# Changing a nanobody against a DUF4174 protein

The target is a DUF4174 domain-containing protein from Paracoccaceae: MLRATLIALIAATALPATAQEVLDEYLWQARPIVLFANSPNDPRLVQQLDMLTQAERDLEERDVVIIVDTDDESDLRTEFRPQDFQFLLIGKDGQVQYRRPDPVPVRELVRVIDRMPLRRQEMGRN

The starting nanobody, numbered sequentially along its chain: QVQLVESGGGLVQAGGSLRLSCAASGSSSKIFNIGWYRQAPGKQRELVAVISTDDDPNYADSVEGRSTISSDNAKNTVYLQLSSLKPEDTAVYYCNAISFLPGYNVDIKQYWGQGTQVTVSS

The two are predicted to dock like this:
Amino acid sequence: MLRATLIALIAATALPATAQEVLDEYLWQARPIVLFANSPNDPRLVQQLDMLTQAERDLEERDVVIIVDTDDESDLRTEFRPQDFQFLLIGKDGQVQYRRPDPVPVRELVRVIDRMPLRRQEMGRN
Amino acid sequence: QVQLVESGGGLVQAGGSLRLSCAASGSSSKIFNIGWYRQAPGKQRELVAVISTDDDPNYADSVEGRSTISSDNAKNTVYLQLSSLKPEDTAVYYCNAISFLPGYNVDIKQYWGQGTQVTVSS
């Protein structure tokens, strides 16, 4: 009885790892950009997506993947607690490297990524 | 594949109105955000308004609340009604469609029309 109850509590405590489990897929593989918006047609989200689609080669070269989160109860929102539109860049090391409440121009995104230690190492091996 | 064709541009005097149309053709089984952008000479393209398949329009306030976006699903057409036009509204107006599904590793598809010129004389 007590052991079965404890096992159930352990399974319930696995809920806090859900956002981490999703992002763990990208660890050491990619640099996720998480775009938080309250709806799919938020003008800031649409503007950001327009900018990103114009720079596909720059993003591919830097192993960027795009996550769009419009679910107000998602695990990512529980973890990062965005207010409204939010741009979030996560490094390959899983750390939040850049966070802004407005759309980020691709030139600024590239500048931020190219200063990361792992990115400098990737470029030096060329 | 999606094709977008704009119409309804032209020359209009300040204070006038225009209705721009964006006719969409091709596959529409995906969710689309259809919007209007404008670009004046020497300026960056800017968002004016967007409407999605769930019918909630959003405005980037680039026309100071002087625009209304609507759709006619029977005609696969999106409209931008411009009113109280000013010379600074002179631009090429582009219809745009952005298709994606929210989630992880999002694949974004984007389509543009050729543009329609709006010229507002003082």

Nothing here is measured in a lab: the structures and the effect of every change are computed predictions.

## V106F

The binder's Val106, in CDR3, lies against target Ile66, Ile67 and Val68 and shares a backbone hydrogen bond with Ile66. For the V106F variant, we'd expect weaker binding than the starting design's. No reliable pose emerges, and the ring may be too bulky for this arrangement of the loop.

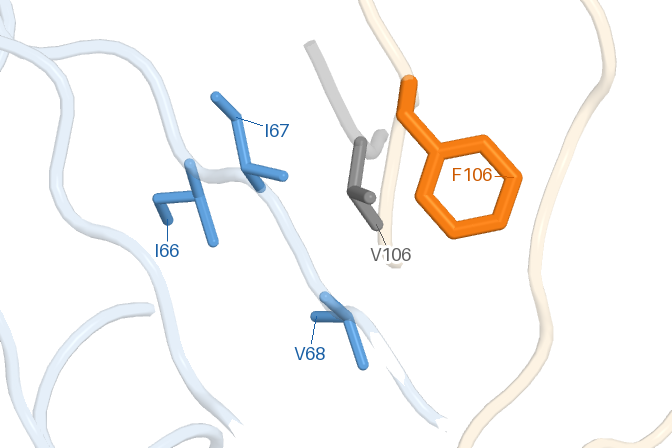
V106F on the earlier pose near target Ile66, Ile67 and Val68, with the old side chain gray, the new one orange and target residues blue. In every panel, a dashed line is a polar contact in that particular model; the text goes by what most predictions agree on, which may be fewer bonds.

## G103S/I108E

In CDR3, Gly103 pairs its backbone with target Val68, while Ile108 rests on target Leu49 and Thr53. Next to the working design, still the starting sequence, this variant is predicted to bind far worse. Its placement is uncertain. A charge on a greasy patch could be costly, as could losing glycine's flexibility.

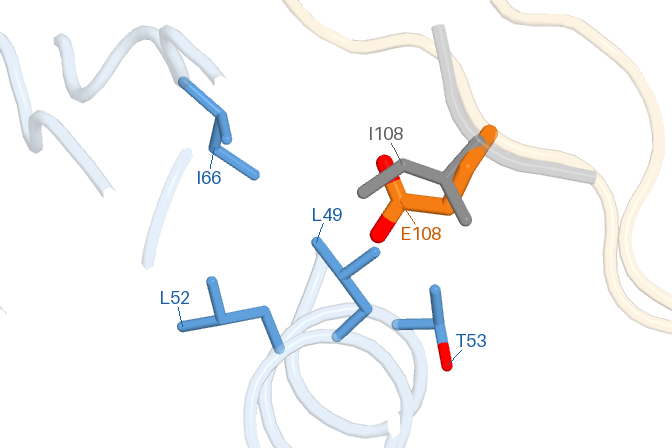
I108E on the earlier pose, with target Leu49, Leu52, Thr53 and Ile66.

## I98V/Y104R

Also in CDR3, Ile98 touches target Leu49, and Tyr104 covers target Val22, Ile67 and Leu76. This binder comes out looser than the working design in the prediction. There is no dependable structure to inspect, but both changes plausibly give up hydrophobic contact.

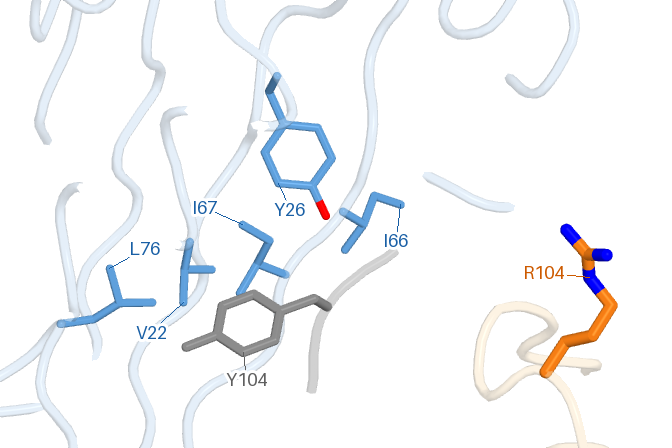
Y104R on the earlier pose, near target Val22, Ile67 and Leu76.

## N105K/V106I

The binder's Asn105 and Val106 both form backbone hydrogen bonds with Ile66, on a target strand. In this variant, the modelled hold on the target is much weaker. Both new residues could in principle keep those bonds, and without a trustworthy pose the cause stays open.

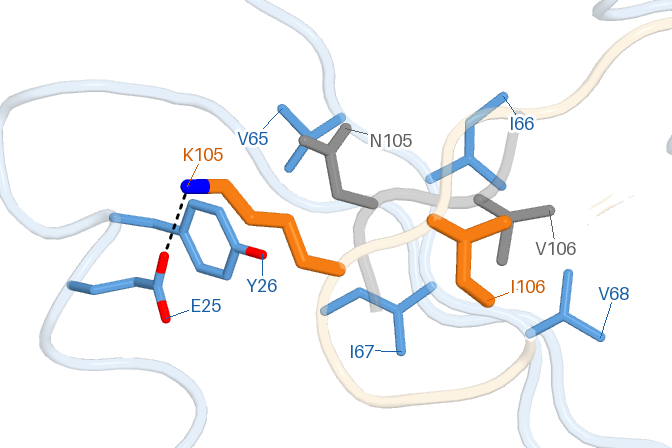
N105K and V106I beside target residues Val65 to Val68.

## Y59K/F100R

Tyr59 in CDR2 only grazes target Pro43, whereas Phe100 in CDR3 sits against target Pro40, Leu49 and Val68. The binder carrying Y59K/F100R is predicted to underperform the working design by a wide margin. It finds no clear docking position. Arginine among nonpolar neighbors is the likelier culprit, though neither change is tested alone.

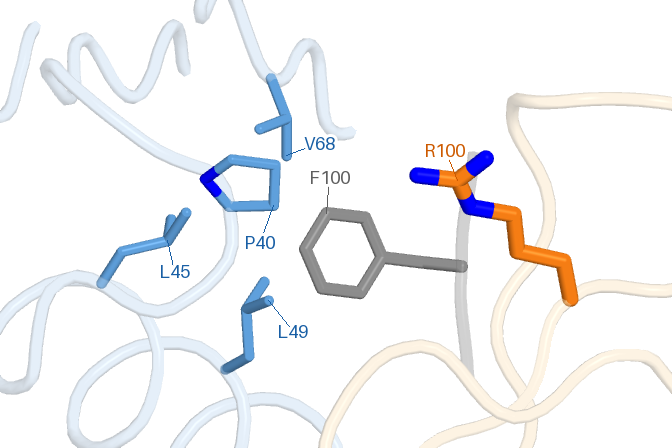
F100R on the earlier pose, among target Pro40, Leu45, Leu49 and Val68.

## F32L/I98F

Phe32 in CDR1 has no lasting contact with the target, and the binder's Ile98 reaches only target Leu49. For this variant we'd expect much stronger binding, and it becomes the working design.

Leu32 now nestles against target Pro40 and Val68, while Phe98 spreads across Leu49, Asp50 and Thr53 on a target helix. The binder's Ser52 gains hydrogen bonds to target Asn41, although its Phe100 lets go of target Pro40 and Leu49. Better filling of the nonpolar surface probably helps, but the two changes share the credit.

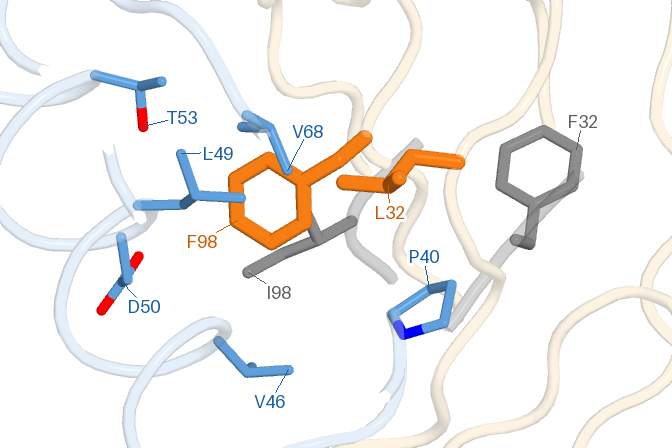
F32L and I98F with target Pro40, Leu49, Asp50, Thr53 and Val68.

## V106F on the Leu32/Phe98 design

The binder's Val106 now merely brushes target Tyr26, Ile66 and Ile67. Next to the working design, the V106F variant is predicted to bind far worse. The ring settles on target Tyr26 and Ile67, but hydrogen bonds disappear from binder Ser52 to target Asn41 and from binder Asn105 to target Val68. Despite a new backbone bond from binder Pro57 to target Asn41, fitting the ring here seems to cost more than it returns.

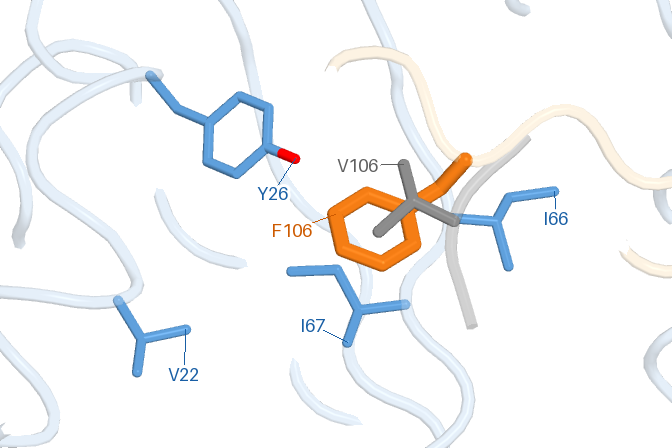
V106F with target Val22, Tyr26, Ile66 and Ile67.

## N58D/V106F

Asn58 in CDR2 leans on target Pro43, and the binder's Val106 is again only lightly engaged. The prediction puts this variant about on par with the working design, which stays as it is.

The pose shifts: binder Asp58 touches target Asn41 and Pro43, and Phe106 meets target Ile66. A salt bridge from binder Arg45 to target Asp50 is lost. N58D apparently offsets the cost of V106F alone, perhaps through that repositioning.

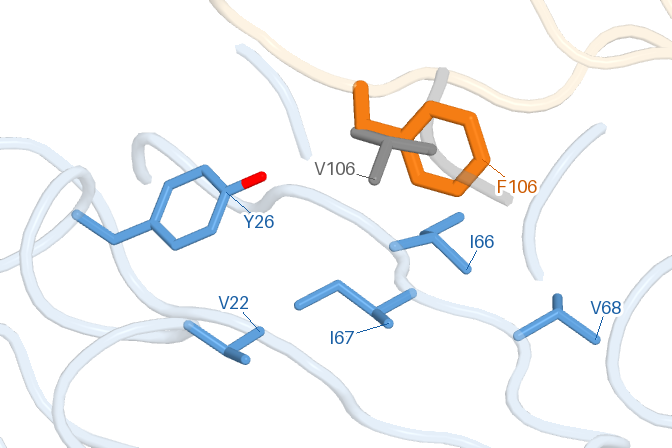
V106F near target Tyr26, Ile66, Ile67 and Val68.

## S52E/N105R

Ser52 in CDR2 touches target Pro40 and hydrogen-bonds to Asn41, while the binder's Asn105 hydrogen-bonds to the backbone of target Val68. Here the computed hold on the target is much weaker. No convincing pose results. Glutamate may be too long for serine's close fit, but the arginine could also contribute.

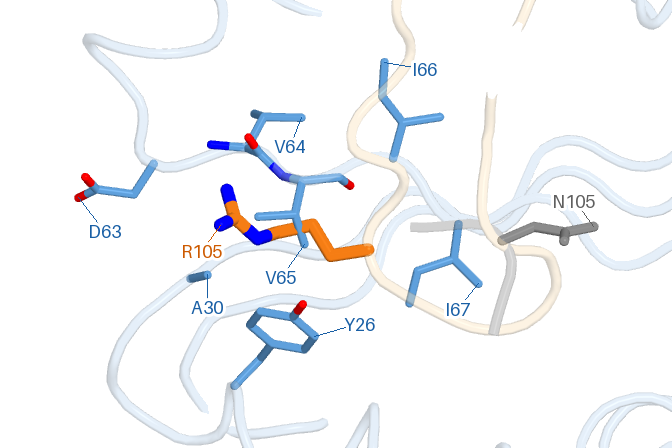
N105R on the earlier pose, near target Asp63, Val65 and Ile66.

## N33S/I108G

Asn33 in CDR1 hydrogen-bonds to the backbone of target Pro40, and the binder's Ile108 now contacts target Leu49, Ile66 and Val68. This variant is expected to fall far short of the working design, and its position on the target is unresolved. Serine may not reach its partner, and glycine removes a hydrophobic side chain altogether.

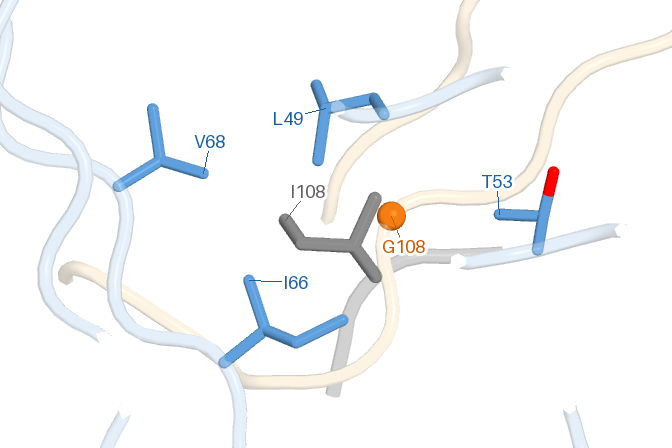
I108G with target Leu49, Thr53, Ile66 and Val68.

## D56T/Q110T

Asp56 in CDR2 bonds through its backbone to target Asn41, and Gln110 in CDR3 hydrogen-bonds to target Asp50 and Thr53. For D56T/Q110T, we'd expect much weaker binding. With no firm pose we can only infer: threonine may lack glutamine's reach, or its branching may disturb CDR2.

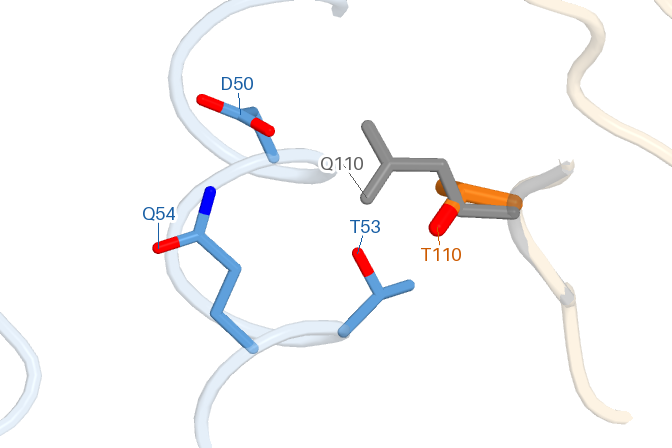
Q110T on the earlier pose, with target Asp50, Thr53 and Gln54.

## L32V/F98Y

The binder's Leu32 touches target Pro40 and Val68, and its Phe98 covers target Leu49, Asp50 and Thr53. Next to the working design, this variant is predicted to bind far worse. The complex is poorly defined. Losing a carbon at one site or adding a hydroxyl at the other may be enough to spoil a snug fit.

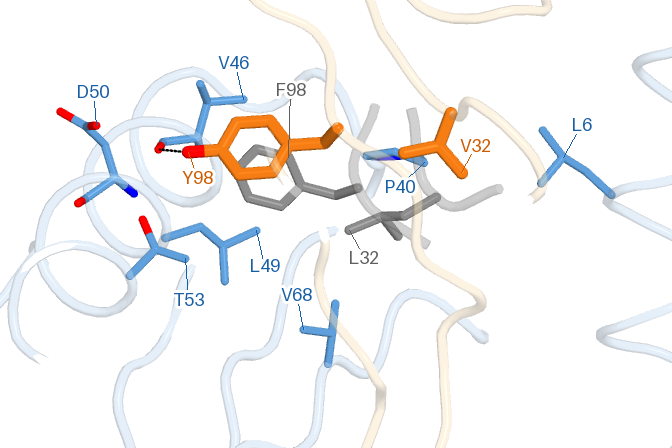
L32V and F98Y with target Pro40, Leu49, Asp50, Thr53 and Val68.

## N105R/V106F

In the working design, Asn105 is bonded to the backbone of target Val68, and Val106 skims target Tyr26, Ile66 and Ile67. The prediction has this binder holding tighter, so both changes carry forward.

Arg105 forms a salt bridge with target Asp63, hydrogen-bonds to the backbone of Gln29 and touches Val65. Phe106 moves in among target Thr53, Glu56, Leu59, Glu60 and Ile66. Since V106F alone scores far worse on the same design, the arginine makes the difference, probably by favoring a loop arrangement that gives the ring a pocket.

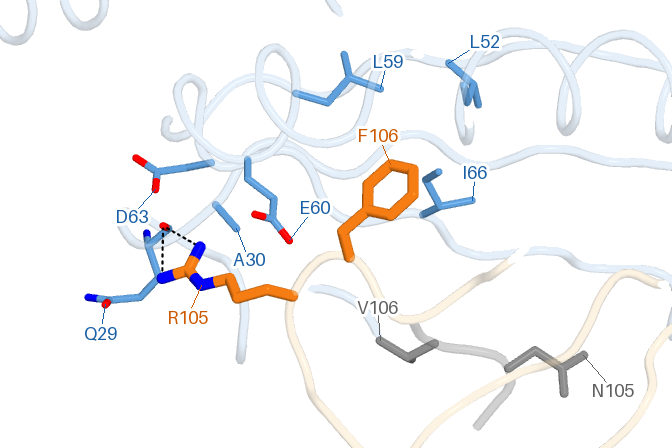
N105R and V106F, with the old binder laid onto the new pose, near target Gln29, Leu59, Glu60, Asp63 and Ile66.

## I108V

The binder's Ile108 sits on target Leu49 and Ile66. In the I108V variant, the modelled hold is much weaker. Valine touches the same two residues, so the contacts don't explain the drop, though one carbon fewer may leave the packing looser.

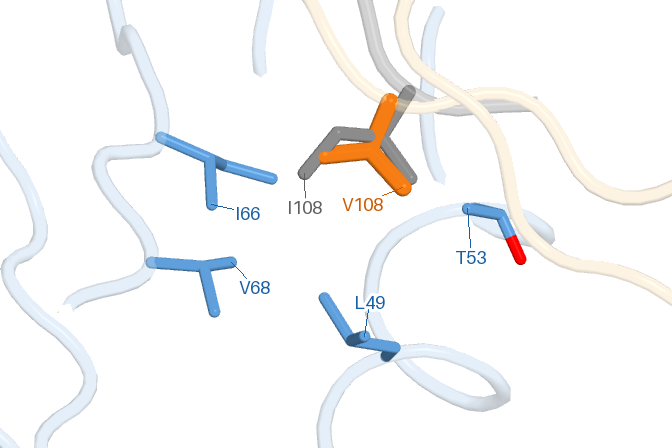
I108V with target Leu49, Thr53, Ile66 and Val68.

## D55S/Q110W

Asp55 in CDR2 rests against target Pro40, and the binder's Gln110 still hydrogen-bonds to target Asp50 and Thr53. This variant is predicted to badly underperform the working design, with no credible pose. Bulky tryptophan probably cannot reproduce glutamine's bonds, though D55S may share the blame.

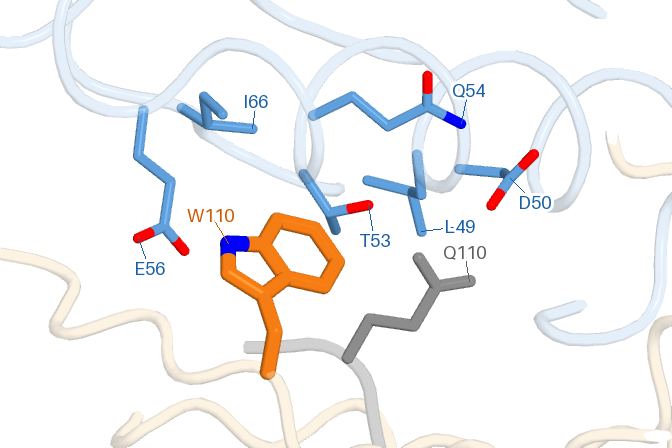
Q110W near target Leu49, Asp50, Thr53 and Gln54.

## D107G

Asp107 in CDR3 makes only glancing contact with target Ile66. For the D107G variant we'd expect stronger binding, and the change is kept.

Glycine is just as marginal a contact, and the gains appear elsewhere: binder Tyr104 packs against and hydrogen-bonds to target Glu56, and binder Asp55 reaches target Ser39. Glycine may let the loop settle more comfortably, and shedding a negative charge may suit this acidic surface.

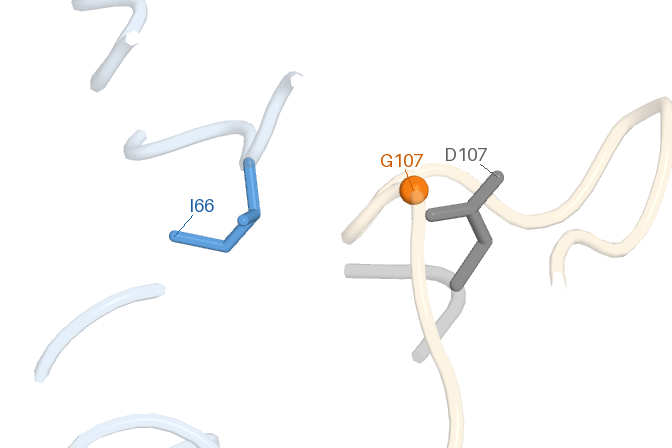
D107G beside target Ile66.

## What this target wants

The best design carries F32L/I98F/N105R/V106F/D107G: QVQLVESGGGLVQAGGSLRLSCAASGSSSKILNIGWYRQAPGKQRELVAVISTDDDPNYADSVEGRSTISSDNAKNTVYLQLSSLKPEDTAVYYCNAFSFLPGYRFGIKQYWGQGTQVTVSS

Its interface is modelled with confidence, and it is predicted to bind far better than the starting nanobody.

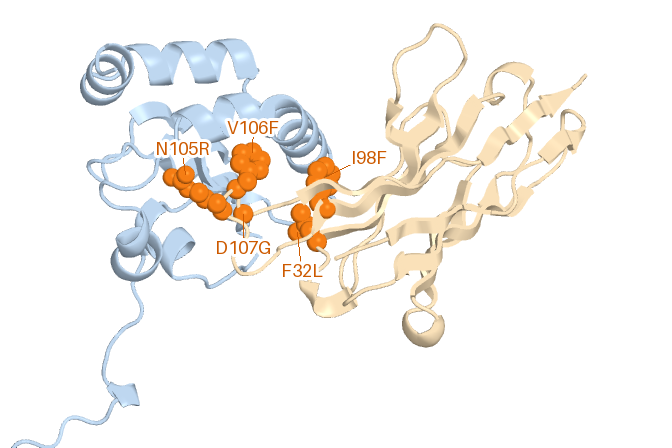
The final complex, with the target pale blue, the binder pale orange and the changed side chains as orange spheres.

The predictions favor well-fitted hydrophobic side chains over target Pro40, Leu49, Ile66 and Val68, supplied by the binder's Leu32, Phe98, Phe100 and Ile108. Binder Phe106 fills the space between target Leu52, Leu59 and Ile66 and bonds to the Ile66 backbone. It brings a gain only alongside Arg105, even though that arginine is not among the final model's main contacts. Next door, glycine at 107 is preferred to aspartate.

Around this core, the predictions favor keeping the polar anchors: binder Asn33 to target Pro40, Ser52 and the Asp56 backbone to target Asn41, Tyr104 to target Glu56, and Gln110 to target Asp50 and Thr53.

They disfavor shrinking Ile108, even to valine. Charges on the nonpolar patch and replacements for Asn33, Ser52, Asp56 or Gln110 also look best avoided, although that evidence comes from paired changes.